The surface this nanobody covered was largely helical, with a short stretch of strand and several loops alongside, and it mixed hydrophobic patches with charged side chains. It belonged to an immunity protein 63 domain-containing protein from Mycobacteriales, possibly just one domain of it. All structures and binding effects here were computed, and confirming them would take experiments.

Target sequence: MVDPLNDDLLDHDMRRRIVEMTGRLGARPEDLPALGQAHEDAVPFCWTAPAGGWHLTVRERDRLLSDRHTTGPEEFLFWVAELVSERIALRLHPPEQAGFRAASWRAQYQLLRGIDSAWADAWLTETRSALTAAGADRAVLDMLPTPP

Starting nanobody: DVQLVESGGGLVQPGGSLRLSCAASGFILRYLNMGWFRQAPGKEREFIGAIMPNGDGPYYAVSEKGRFTISRDNSKNTLYLQMNSLRPEDTAVYYCAASYIRLLPGTRDGYYDYWGQGTLVTVSS

Numbering runs sequentially along each chain, without an antibody scheme. Each variant was built on and compared with the template, meaning the best design up to that point.

## Variant 1: Tyr59 to Arg

Changing the binder's Tyr59 to Arg, in CDR2, was predicted to strengthen binding. The tyrosine had rested against target Val58, whereas the arginine formed a salt bridge with target Glu60 and lay along Leu65. Arginine offers a charged tip on a long, partly nonpolar stem, which plausibly suited that pair of neighbours.

Binder Met52 also gained contact with target Leu65 and Ser66, although binder Leu103 and Leu104 lost their backbone hydrogen bonds to target Glu86. This variant became the template.

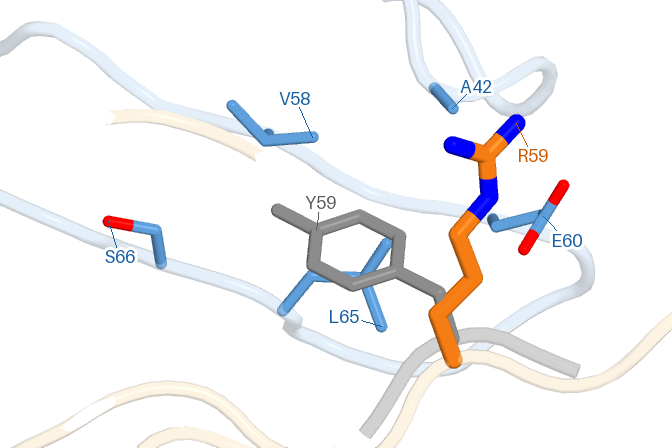
Tyr59 to Arg, with the old side chain in gray, the new one in orange, and target residues including Val58, Glu60 and Leu65 in blue. The close-ups each come from a single predicted structure, whose polar contacts are dashed; some don't hold up in repeat predictions, and the text doesn't count them.

## Variant 2: Asp113 to Trp

With Asp113 to Trp in CDR3, the nanobody was expected to be a far weaker binder. The aspartate had formed a salt bridge with target Arg101, and the variant could not be placed reliably on the target. Losing the charge, adding a bulky ring, or both may have been responsible. Asp113 stayed.

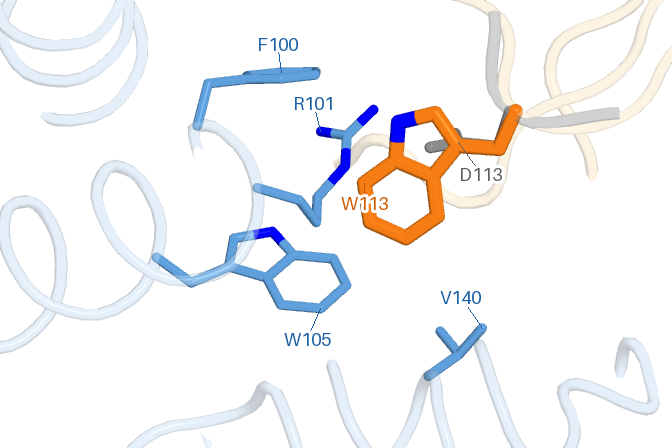
Asp113 to Trp, laid onto the template's pose, with target Phe100, Arg101, Trp105 and Val140.

## Variant 3: Tyr31 to Leu

The CDR1 substitution Tyr31 to Leu was predicted to be harmless, with no real gain. Leucine touched target Ala133 and Ala134 just as tyrosine had, suggesting that these small nonpolar residues did not need an aromatic partner. Binder Arg102 lost its salt bridges to target Glu82 and Glu126 without an evident net cost. The template kept Tyr31.

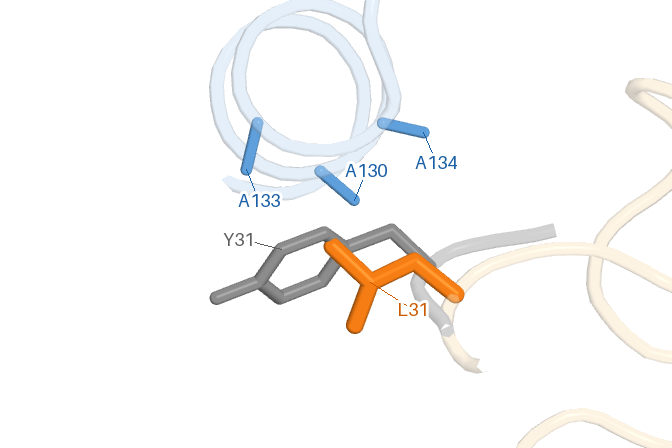
Tyr31 to Leu beside target Ala130, Ala133 and Ala134.

## Variant 4: Leu103 to Gln

Leu103 to Gln, in CDR3, was expected to leave affinity about the same. Glutamine kept the leucine's contacts with target Leu83 and Glu86 and added a backbone hydrogen bond to Glu86, while binder Leu104 picked up target Ala42. Its methylene groups may have stood in for much of the leucine's nonpolar surface. The substitution was not carried forward.

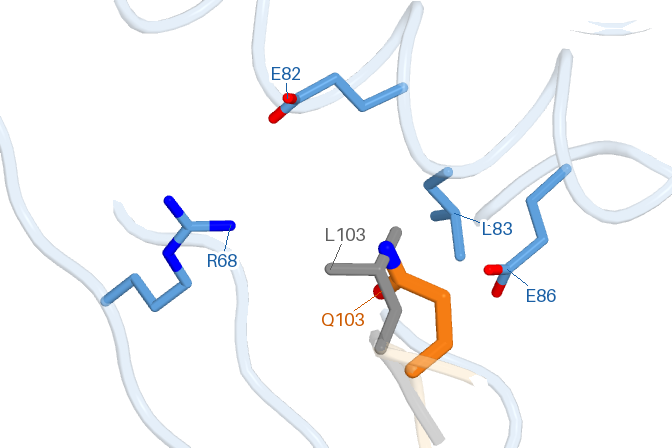
Leu103 to Gln with target Arg68, Glu82, Leu83 and Glu86.

## Variant 5: Met52 to Gly

After the CDR2 substitution Met52 to Gly, the modelled interface improved. Methionine had leaned on target Leu65 and Ser66, and glycine made no lasting contact of its own.

The gains lay elsewhere. Binder Gly57 formed a backbone-to-backbone hydrogen bond with target Leu65, binder Leu104 reached that same leucine, and binder Leu103 recovered its backbone hydrogen bond to target Glu86. Removing the side chain may have given the loops room or flexibility to settle against the target. Gly52 joined Arg59 in the template.

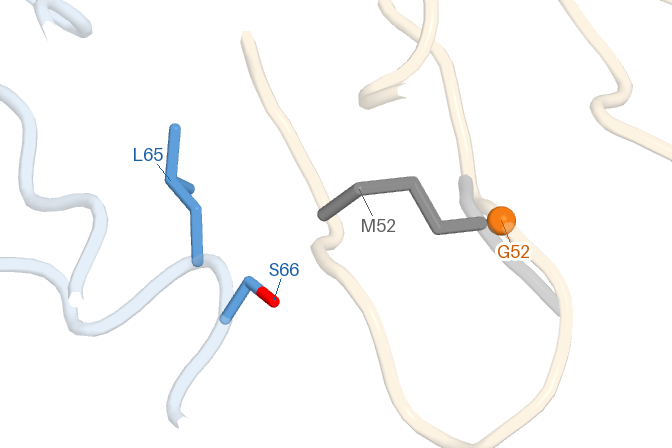
Met52 to Gly near target Leu65 and Ser66.

## Variant 6: Tyr100 to Leu

In CDR3, Tyr100 to Leu was expected to enhance affinity. The tyrosine had contacted target Leu131, Ala136 and Val140. Leucine kept Leu131 and Val140, gave up Ala136, and added Arg101 and Trp105, so a compact, branched side chain seemed to fit this mostly hydrophobic patch better.

Contacts also shifted further away. Binder Arg59 left target Glu60 and Leu65 for Ala42, binder Tyr60 moved its backbone hydrogen bond from target Arg61 to Glu60, and binder Glu64 gained one to Arg61. The benefit therefore need not have been entirely local. Leu100 was carried forward.

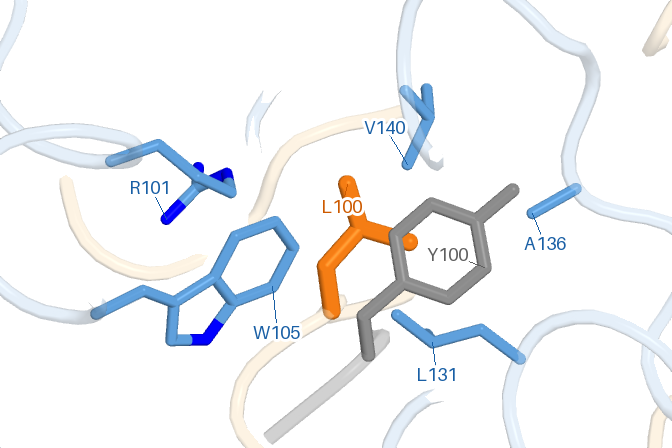
Tyr100 to Leu among target Arg101, Trp105, Leu131, Ala136 and Val140.

## Variant 7: Ile28 to Arg

Ile28 to Arg, in CDR1, was predicted neither to strengthen nor to weaken binding appreciably. Both residues touched target Ala134 and made the same backbone-to-backbone hydrogen bond with it. Arginine added hydrogen bonds to the backbone of target Thr132 and Ala133, but such bonds compete with water, which may be why they brought no net benefit. Ile28 remained.

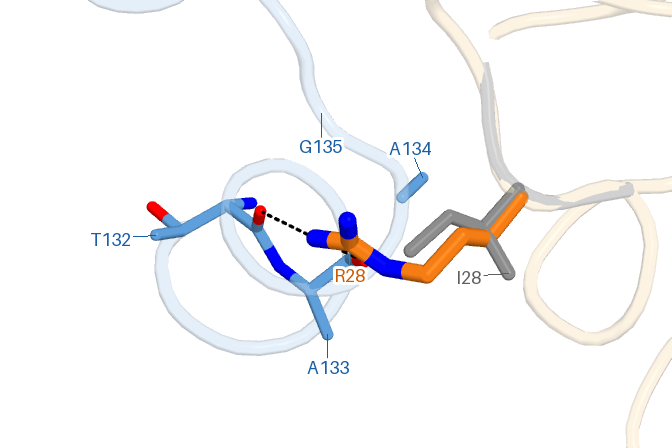
Ile28 to Arg next to target Thr132, Ala133, Ala134 and Gly135.

## Variant 8: Tyr111 to Asn

The CDR3 substitution Tyr111 to Asn was predicted to be very harmful. The tyrosine had covered target Leu90, Pro95 and Phe100, while asparagine found no consistent partner. It was probably too short and polar for that hydrophobic surface.

Binder Ile101 also lost target Leu90, and the hydrogen bond from binder Asp56 to target Ser66 disappeared. New contacts with target Val58 and Leu65 did not compensate, and the variant was dropped.

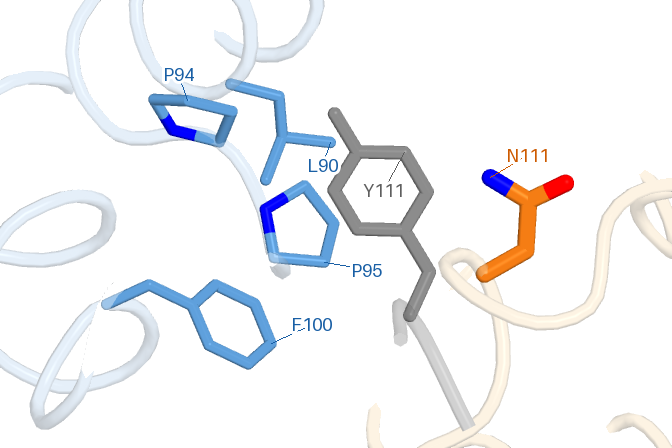
Tyr111 to Asn with target Leu90, Pro94, Pro95 and Phe100.

## Variant 9: Leu103 to Asn

Changing binder Leu103 to Asn was expected to reduce affinity. Asparagine retained target Leu83 and Glu86 and even added a hydrogen bond to Glu86, but it no longer reached Glu82. Nearby, binder Ile101 lost contact with target Glu86, and binder Leu104 with target Leu83.

Since glutamine had been tolerated on an earlier template, polarity alone was an unlikely explanation. Asparagine's shorter reach and smaller nonpolar surface fitted both results better. Leu103 was kept.

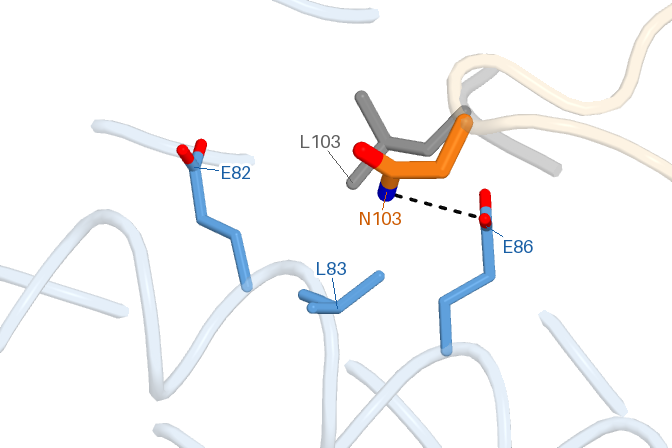
Leu103 to Asn beside target Glu82, Leu83 and Glu86.

## Variant 10: Asp56 to Glu

With Asp56 to Glu in CDR2, the modelled interface held roughly steady. The longer acid still touched target Ser66 but lost the aspartate's hydrogen bond to it, which suggested that this bond contributed little. The template was unchanged.

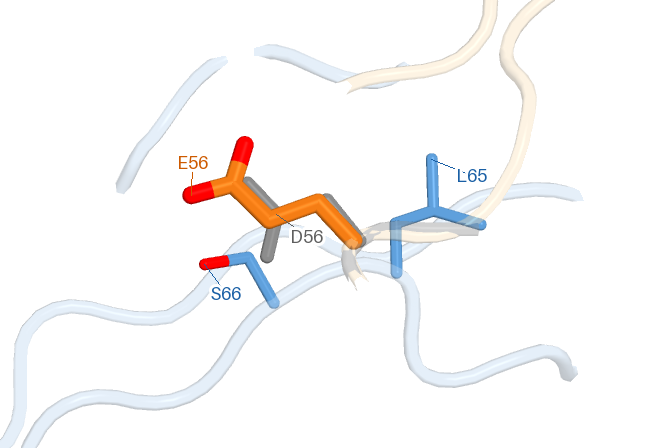
Asp56 to Glu near target Leu65 and Ser66.

## Variant 11: Tyr111 to Val

A nanobody carrying Tyr111 to Val was expected to be a weaker binder. Valine held on to target Pro95 and made a backbone hydrogen bond to Arg101, but lost Leu90 and Phe100. Among other shifts, binder Arg59 regained its salt bridge with target Glu60, and binder Ile101 lost target Glu86.

The penalty was smaller than with asparagine, consistent with a small hydrophobic residue doing part of the ring's job. Tyr111 stayed.

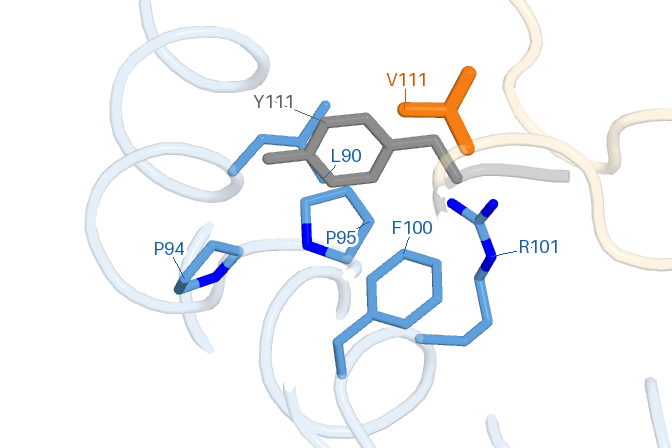
Tyr111 to Val with target residues including Leu90, Pro95, Phe100 and Arg101.

## Variant 12: Pro58 to Arg

Pro58 to Arg, in CDR2, was predicted to weaken binding. Proline had only grazed target Glu60, Arg63 and Leu65, and arginine merely brushed the latter pair, so direct contacts explained little.

Proline restricts the backbone and may have held its neighbours in position. Without it, binder Asp56 lost its hydrogen bond to target Ser66, and binder Arg59 and Tyr60 changed partners. The template retained Pro58.

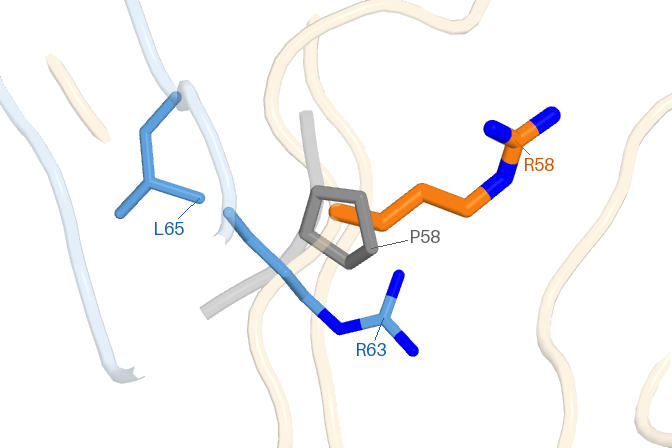
Pro58 to Arg alongside target Arg63 and Leu65.

## Variant 13: Asp113 to Gln

On changing binder Asp113 to Gln, the modelled interface deteriorated sharply. The salt bridge with target Arg101 gave way to a contact with target Phe100, and binder Tyr60 and Glu64 lost their backbone hydrogen bonds to target Glu60 and Arg61. Glutamine is neutral and much smaller than tryptophan, so the missing negative charge looked like the common cause. The substitution was discarded.

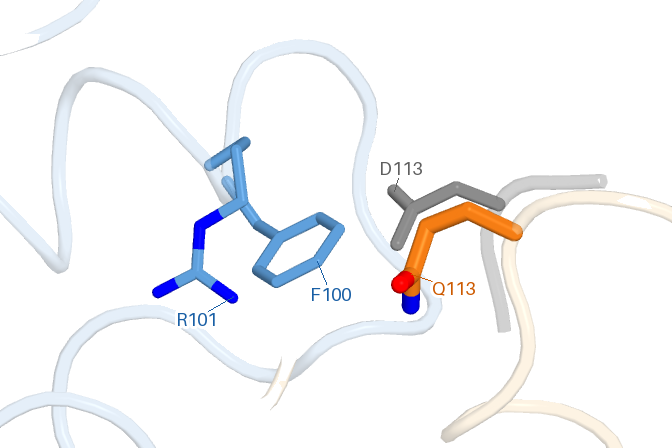
Asp113 to Gln with target Phe100 and Arg101.

## Variant 14: Asp113 to Arg

The binder substitution Asp113 to Arg was expected to reduce affinity greatly. No dependable binding arrangement emerged, leaving no new contacts to interpret. Putting a positive charge where the aspartate had paired with target Arg101 would probably turn attraction into repulsion. Asp113 was again retained.

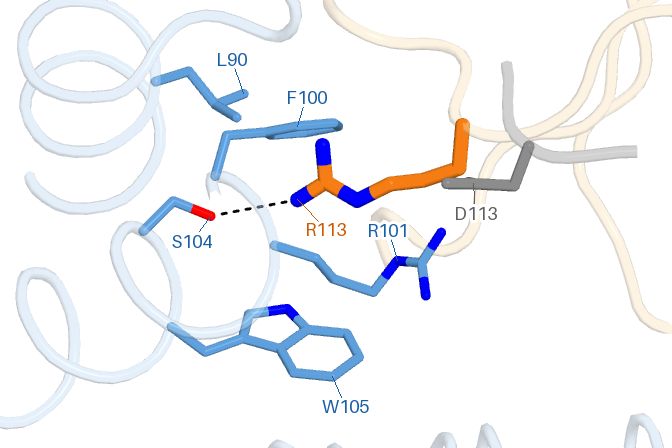
Asp113 to Arg, laid onto the template's pose, with target residues including Phe100, Arg101 and Trp105.

## Variant 15: Tyr114 to Arg

Tyr114 to Arg, in CDR3, was predicted to weaken binding severely. Tyrosine had made only glancing contact with target Val140, and arginine skimmed Asp137 and Val140. Binder Arg59 and Tyr60 switched partners, and binder Glu64 lost its backbone hydrogen bond to target Arg61.

These changes did not account for so large an effect. The tyrosine may have supported the shape of CDR3, including neighbouring Asp113. The variant was not adopted.

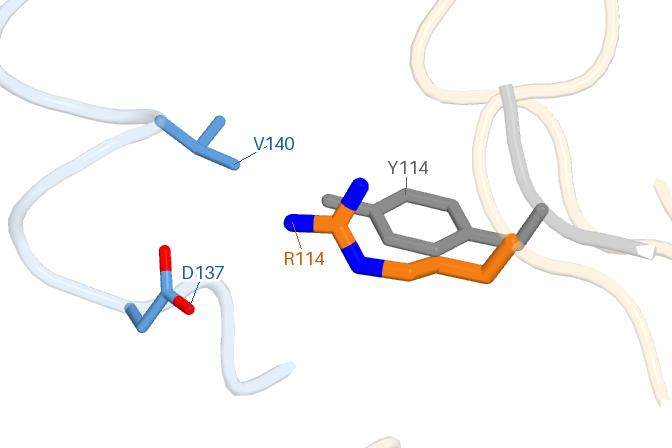
Tyr114 to Arg near target Asp137 and Val140.

## The resulting design and the target's preferences

The best design overall was variant 6, combining Tyr59 to Arg, Met52 to Gly and Tyr100 to Leu. It was expected to be a far stronger binder than the starting nanobody, and its interface was predicted with confidence.

Final nanobody: DVQLVESGGGLVQPGGSLRLSCAASGFILRYLNMGWFRQAPGKEREFIGAIGPNGDGPRYAVSEKGRFTISRDNSKNTLYLQMNSLRPEDTAVYYCAASLIRLLPGTRDGYYDYWGQGTLVTVSS

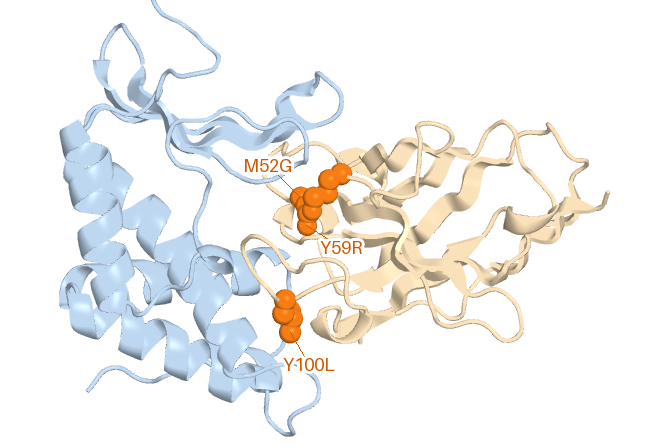
The whole final complex, with the target in pale blue, the binder in pale orange, and side chains that differ from the start as orange spheres.

The predictions favored an interface carried mainly by CDR3. They called for a negative charge at binder position 113, facing target Arg101, and a large aromatic side chain at 111, covering target Leu90, Pro95 and Phe100. Leucine suited binder position 100, against target Trp105, Leu131 and Val140, while position 103 appeared to need the reach of leucine or glutamine. Binder Arg102 paired with target Glu82 and Glu126, though it was never substituted.

In CDR2, the predictions favored glycine at 52 and arginine at 59, even though the arginine's salt bridge did not persist in the final design. The substitutions tried at binder positions 28, 31 and 56 made little difference. The changes to avoid, on this computed evidence, were removing or reversing the charge at 113, shrinking 111, putting asparagine at 103, and placing arginine at Pro58 or Tyr114, both of which seemed to matter despite scarcely meeting the target.